# Side-chain replacements in a minibinder against the toxin RelE

The binder covers a mostly helical face of the bacterial addiction module toxin RelE, together with an adjoining strand. This surface mixes aromatic and aliphatic side chains with many lysines and arginines. The starting design, an 85-residue minibinder, meets it through helices 3 and 4 and the loop between them.

Target sequence: MKYKILFHPQAAREVEKLDNRVKLLVFKQIKKLSLTPGLGHELGNKQGFDLSGYRKIYADKKKLRIIYKFADETIFVQIIAVGKRESMEVYKKAAKRRE

Starting binder sequence: QLDPALAARQIRRYLREPIADGERDPVALALQVLLRVGLLDRPGADSDSADDDDPDSPENRRDLRDYLIALRIFRRVLRAVRAEQ

Co-folded model of the target and the binder:
């Protein structure tokens, strides 16, 4: 089953700002989610941020963290946030973007 | 080996889907369309070697060139589709 990839508007901005070479590497990791959305590690509460229902994968030699969610009933993957792995800011942003 | 005419037809098809019509952010729309229409899907591209971290490999240089061409086509098609509305 192939999932459609959607982006939270702020996650789209984070991807657009990347150098095109790095952006391509991010696309290649995100493309894997269309076939195997369960590939990433499940998240929960992380240092006070509620990330339940989210998962993460990495890109660019694990320098970037990609936070996403998916649902089998909709057959969609939504990219929630993209940011530097060394910073906790991506988790804070992802928690804030919960609707 | 990007085929511009095929790419334009595929982009047009996606832009007419209800989910694309509901997307108001043009940056998110561009990313979703380019991932959806498979412009980065090459014959044999299912190999895990696509996880390499060398953006300058011959494969990745070709994919970057194709991505930039596809983005130009996307902008042209999007403008044409919105002018029809």
């Amino acid at each position: 089953m192939k999932y459609k990839i959607l982006f939270h508007p702020q996650a789209a901005r984070e991807v657009e700002k990347l150098d095109n070479r790095v952006k391509l590497l991010v696309f290649k990791q995100i493309k894997k989610l269309s076939l195997t959305p369960g590939l990433g590690h499940e998240l929960g509460n992380k240092q006070g941020f509620d990330l339940s229902g989210y998962r993460k994968i990495y890109a660019d030699k694990k320098k970037l963290r990609i936070i996403y969610k998916f649902a089998d009933e909709t057959i969609f993957v939504q990219i929630i946030a993209v940011g530097k792995r060394e910073s906790m800011e991506v988790y804070k942003k992802a928690a804030k973007r919960r609707e | 080996q990007l085929d511009p005419a095929l790419a334009a037809r595929q982009i047009r098809r996606y832009l007419r889907e209800p989910i694309a019509d509901g997307e108001r952010d043009p940056v998110a729309l561009a990313l979703q369309v380019l991932l959806r229409v498979g412009l980065l899907d090459r014959p044999g591209a299912d190999s895990d070697s696509a996880d390499d971290d060398d953006p300058d490999s011959p494969e990745n240089r070709r994919d970057l060139r194709d991505y930039l061409i596809a983005l130009r086509i996307f902008r042209r098609v999007l403008r044409a589709v919105r002018a029809e509305q």

All structures here are computed, and every statement about binding is a prediction drawn from them, with nothing measured. Each trial makes one or more replacements in the baseline, meaning the best binder design up to that point.

## Helix 4 and the preceding loop

In trial 1, given p.Asp63Leu, the variant is expected to surpass the starting design in binding RelE. Binder Asp63 forms a salt bridge with target Lys28. Leucine gives up that bridge but still rests against the lysine and also reaches target Leu24, while binder Asp52 takes up the pairing with Lys28. The gain plausibly comes from covering a hydrophobic side chain while leaving the nearby charge with a partner. Leu63 is carried forward.

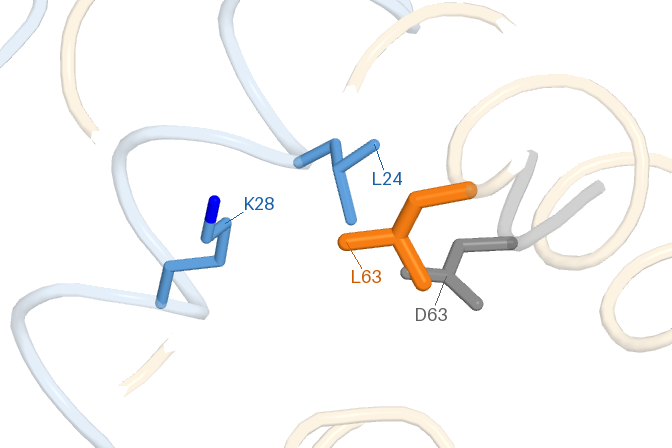
Binder p.Asp63Leu beside target Leu24 and Lys28, with the old side chain in gray, the new one in orange and target residues in blue. Here and below, any dashes link polar atoms that lie close in one sampled model; the text goes by what most predictions agree on, which may be fewer bonds.

Trial 2 applies p.Asp54Thr + p.Leu64Phe, and the predicted outcome for binding is a steep decline. Binder position 54 loses a marginal contact with target Lys61. Phe64 meets the same target residues as the leucine does (Asn20, Arg21 and Leu24), but the binder shifts and its helix 3 contacts rearrange. The larger ring may be hard to accommodate, although neither replacement is tested alone.

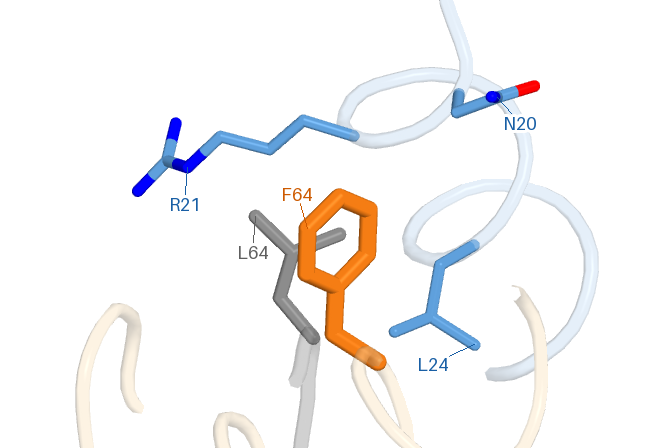
Binder p.Leu64Phe with target Asn20, Arg21 and Leu24.

The p.Leu64Asp mutant of trial 3 is predicted to bind about as well as the baseline. Aspartate stays against target Leu24, leaves Asn20 and Arg21, and forms a salt bridge with target Lys28. The binder moves, and its Asp52 loses its bridges to target Lys28 and Lys32. The new pairing seems only to offset these losses, and Leu64 stays.

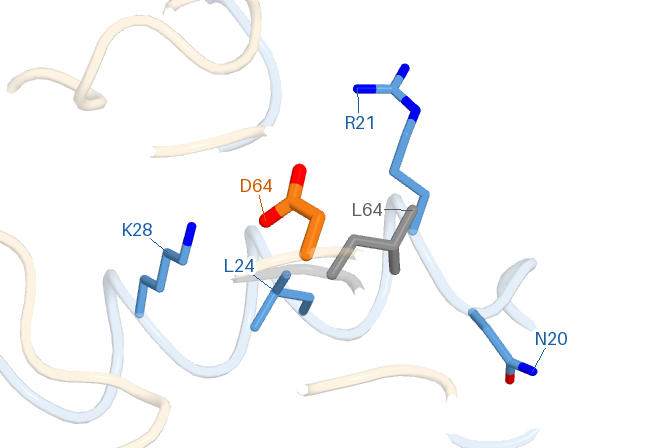
Binder p.Leu64Asp with target Asn20, Arg21, Leu24 and Lys28.

## Helix 3 and its flanking segments

Judged against the baseline, p.Asp25Gly + p.Asp41Asn in trial 4 confers essentially no change in predicted binding. Glycine removes the salt bridge from binder Asp25 to target Arg13, and Asn41 holds target Lys31 by a hydrogen bond in place of a salt bridge. Neither charge pair appears essential, perhaps because water competes well for charges at a protein surface.

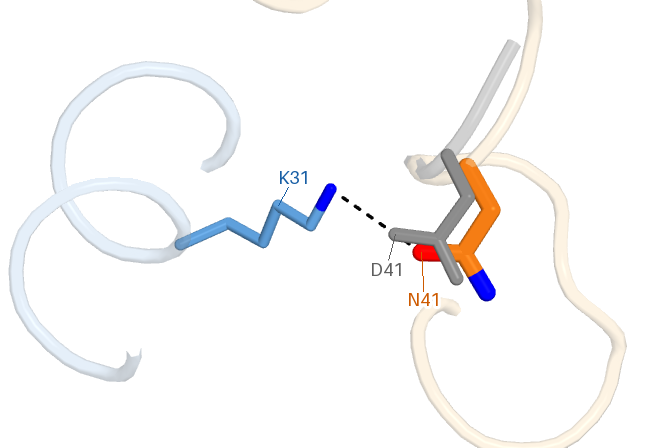
Binder p.Asp41Asn with target Lys31.

Given p.Val27Leu, the trial 5 variant is expected to fall short of the baseline in binding. Binder Val27, in helix 3, nestles among target Phe7, Val15, Glu16 and Phe27. Leucine keeps these neighbors and adds target Ala12, while binder salt bridges to target Lys4 and Arg13 disappear. The contacts do not readily explain the decline, since trial 4 loses the same bridges without cost. Side-chain shape may matter here.

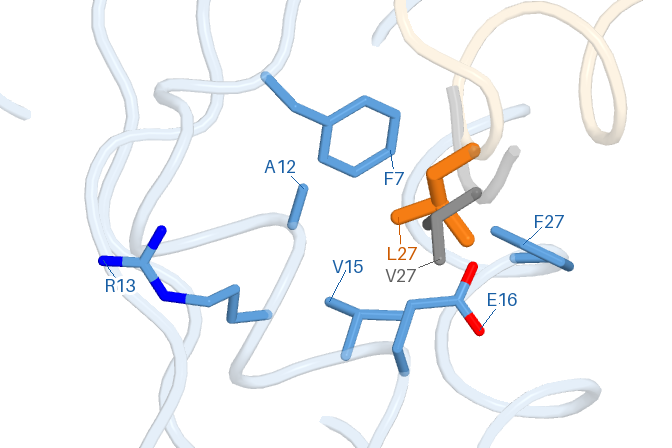
Binder p.Val27Leu with target Phe7, Ala12, Arg13, Val15, Glu16 and Phe27.

Trial 6 introduces p.Asp25Val, and the computed outcome for binding is no appreciable change. This binder loop residue exchanges its salt bridge to target Arg13 for a nonpolar contact with target Ala12. Together with trial 4, this suggests that position 25 accepts quite different side chains. The baseline keeps its aspartate.

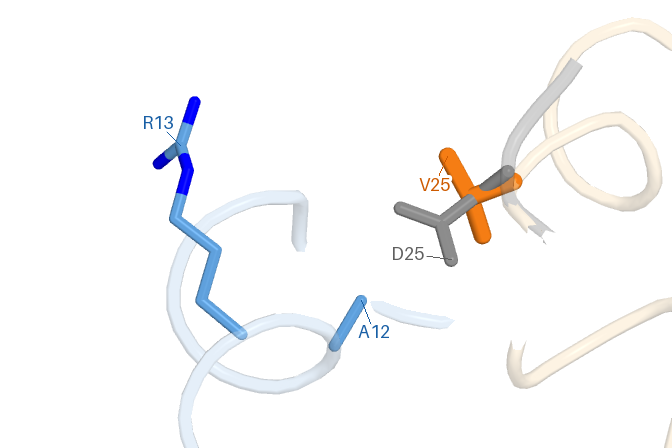
Binder p.Asp25Val with target Ala12 and Arg13.

In trial 7, the p.Asp21Glu + p.Val27Trp mutant is predicted to bind less avidly than the baseline. In binder helix 2, Glu21 does not maintain the aspartate's salt bridge to target Lys4. Trp27 lies against target Glu16, Lys23 and Phe27, without the valine's contacts to Phe7 and Val15. The indole may be too large for the valine's niche, though its effect cannot be separated from that of Glu21.

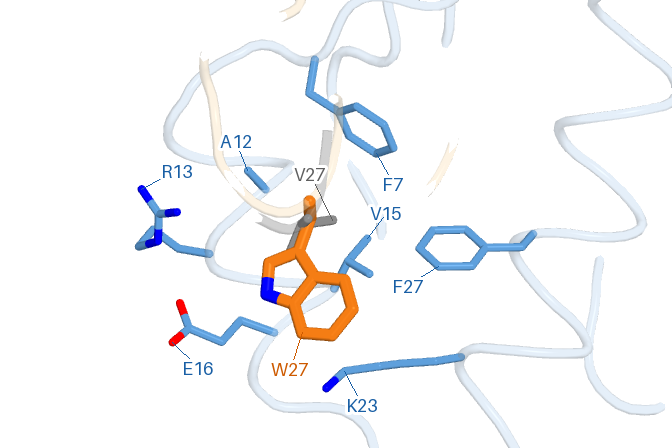
Binder p.Val27Trp with target residues including Phe7, Val15, Glu16, Lys23 and Phe27.

Relative to the baseline, p.Asp25Glu + p.Asp52Phe in trial 8 confers greatly diminished predicted binding. The variant cannot be placed reliably on RelE, so its contacts are unknown. In the baseline, binder Asp25 pairs with target Arg13, and the loop residue Asp52 bridges target Lys28 and Lys32. Glutamate preserves the charge at a tolerant position, which makes an uncharged ring between the lysines the likelier, though unproven, cause.

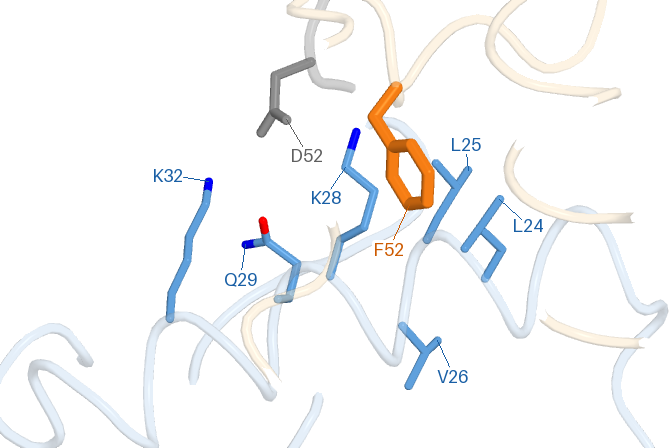
Binder p.Asp52Phe, laid onto the baseline pose, with target residues including Leu25, Lys28, Gln29 and Lys32.

## Along helices 4, 3 and 1

With p.Leu68Asn, the trial 9 variant is expected to roughly equal the baseline in binding. Binder Leu68, in helix 4, leans on target Asn20, which the new asparagine only grazes. A leucine against this polar residue probably contributes little. Binder Asp52 also loses its salt bridges here, so their loss alone is unlikely to account for trial 8.

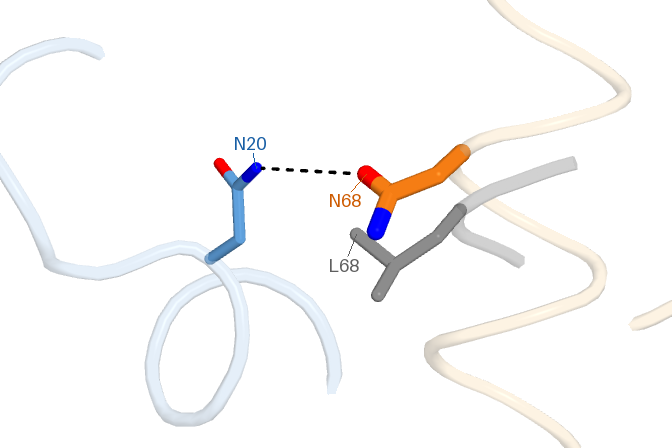
Binder p.Leu68Asn with target Asn20.

Trial 10 alters helix 3 with p.Val27Glu + p.Leu35Ile, and the modeled outcome is a large decline in binding. Binder Glu27 loses the valine's hydrophobic contacts and sits close to target Glu16, a like charge. Binder position 35 moves from target Lys31 to Phe7 and Phe27. Repulsion and lost nonpolar contact at position 27 offer a reasonable explanation, but Ile35 may contribute.

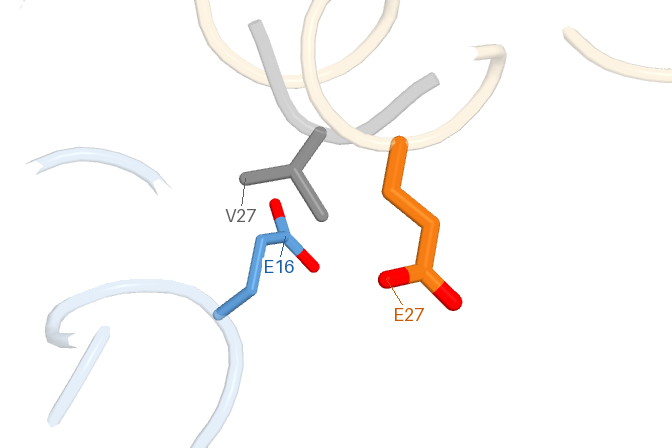
Binder p.Val27Glu with target Glu16, the old binder laid onto the new pose.

The p.Val27Tyr + p.Leu35Tyr mutant of trial 11 is predicted to bind far less avidly than the baseline. Of the valine's target partners, Tyr27 retains only Glu16. Tyr35 leaves target Lys31 to lie against Ile5 and hydrogen-bond to its backbone. As in trial 7, a bulky ring at binder position 27 accompanies lost contact with target Phe7 and Val15, although either tyrosine could be responsible for the decline.

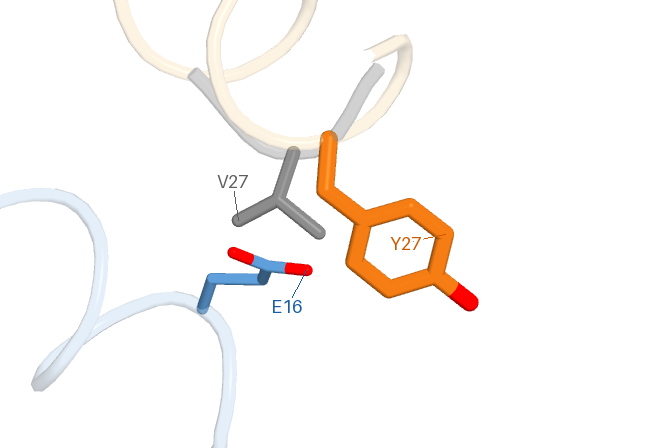
Binder p.Val27Tyr with target Glu16, the old binder laid onto the new pose.

Compared with the baseline, p.Gln10Glu in trial 12 confers no clear change in expected binding. Binder position 10 lies in helix 1, and neither side chain makes lasting contact with RelE. Elsewhere, binder Gly22 gains a backbone hydrogen bond with target Phe7 while salt bridges to target Lys4 and Arg13 lapse, with no evident net effect.

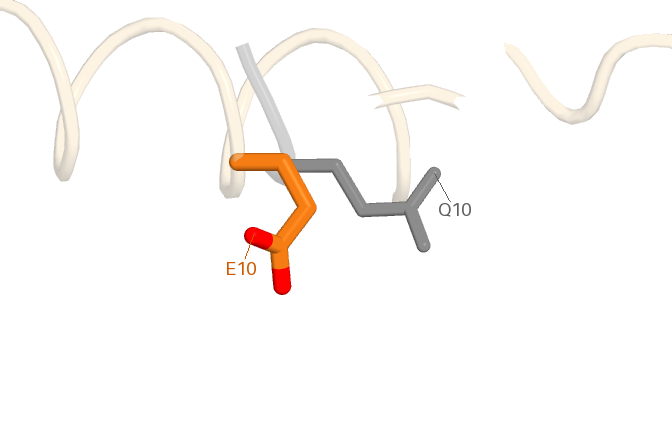
Binder p.Gln10Glu, with no target residue near enough to be drawn.

## Around target Glu16 and Phe27

Given p.Val27Ile + p.Asp48Ser, the trial 13 variant is expected to surpass the baseline in binding. The binder shifts, so that Ile27 lies against target Ala12, Arg13 and Glu16, and binder Leu31 gains target Ala12 and Val15. In the loop, Ser48 hydrogen-bonds to target Lys31, whereas the aspartate only brushes Lys32. Isoleucine keeps valine's β-branch, which may explain why it is accommodated where leucine is not, but the gain belongs to the pair. Both replacements are carried forward.

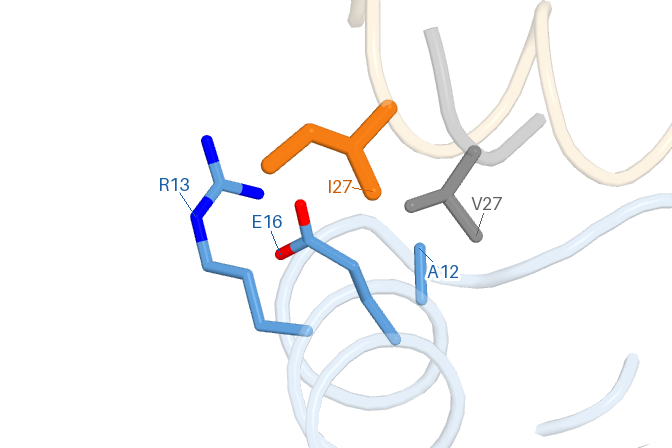
Binder p.Val27Ile with target Ala12, Arg13 and Glu16, the old binder laid onto the new pose.

Trial 14 makes the replacement p.Gly38Ile, and the predicted outcome for binding is an improvement. Binder Gly38, in helix 3, has no stable contact with RelE, whereas isoleucine reaches the ring of target Phe27. Binder Leu64 also gains contact with target Leu24, though the Ser48 hydrogen bond is lost. Added hydrophobic contact may help, as may a helix made less flexible by removing glycine. Ile38 joins the baseline.

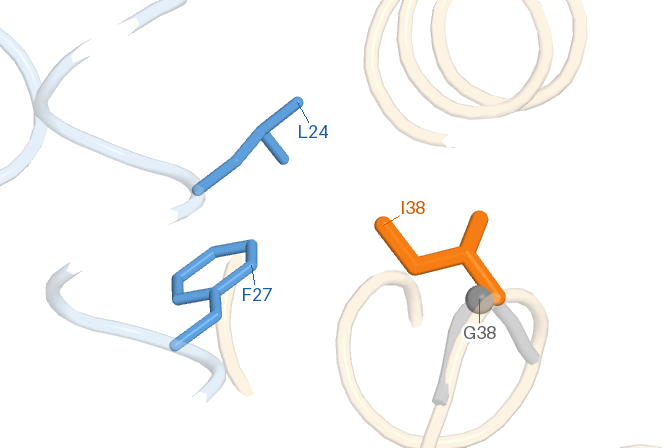
Binder p.Gly38Ile with target Leu24 and Phe27.

In trial 15, the p.Leu71Lys mutant is expected to bind much as the baseline does. Binder Leu71, in helix 4, makes no persistent contact, and lysine comes only just within reach of target Glu16. The charges are complementary, but no salt bridge forms, and the replacement is not kept.

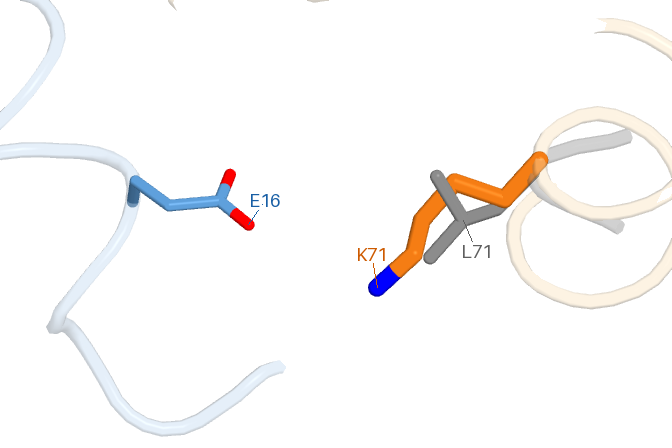
Binder p.Leu71Lys with target Glu16.

Judged against the baseline, p.Leu31Phe + p.Asp46Gly in trial 16 confers improved predicted binding. In binder helix 3, Phe31 keeps the leucine's contacts with target Phe7, Ala12, Val15 and Phe27 and extends to Glu16 and Lys23. In the loop, Gly46 skims target Lys28 and Lys31, where the aspartate has no settled partner. Binder Ile38 loses its contact with target Phe27. A broader ring plausibly suits this aromatic patch, although added loop flexibility could also contribute. Both replacements are kept.

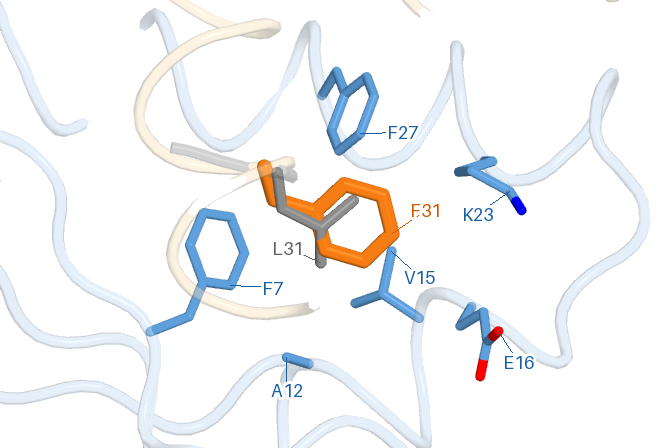
Binder p.Leu31Phe with target Phe7, Ala12, Val15, Glu16, Lys23 and Phe27.

## The interface as a whole

The best design of the series carries p.Val27Ile + p.Leu31Phe + p.Gly38Ile + p.Asp46Gly + p.Asp48Ser + p.Asp63Leu. It is predicted to bind far better than the starting design, and its interface is modeled with confidence.

Final binder sequence: QLDPALAARQIRRYLREPIADGERDPIALAFQVLLRVILLDRPGAGSSSADDDDPDSPENRRLLRDYLIALRIFRRVLRAVRAEQ

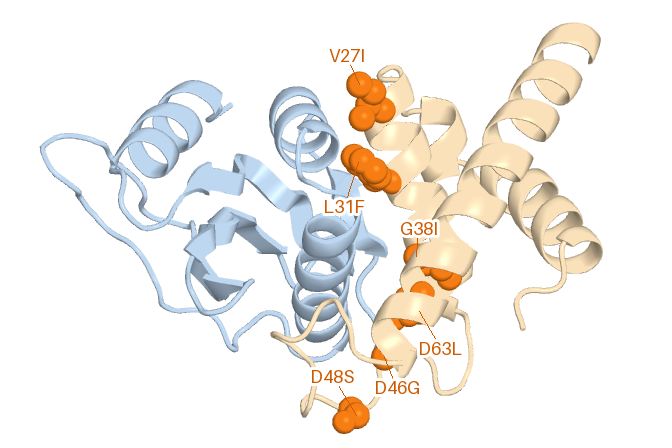
The final complex, with RelE in pale blue, the binder in pale orange and side chains that differ from the start as orange spheres.

The predictions favor a hydrophobic helix 3 over target Phe7, Ala12, Val15 and Phe27, with a compact β-branched residue at binder position 27, phenylalanine at 31 and leucine retained at 35. The support for Ile27 and Phe31 comes from paired replacements, made alongside small neutral loop residues at 48 and 46. Single replacements favor leucine at binder position 63, against target Leu24 and Lys28, and isoleucine over glycine at 38, although its direct contact does not persist.

Around this core, the favored design keeps acidic binder residues, including Asp52 and Asp56, facing target Lys28, Lys32 and Arg21. Binder positions 10, 25, 41, 68 and 71 appear more tolerant. The predictions disfavor leucine at position 27 and, on the weaker evidence of paired replacements, large aromatic or acidic side chains there, as well as phenylalanine at 52 or 64.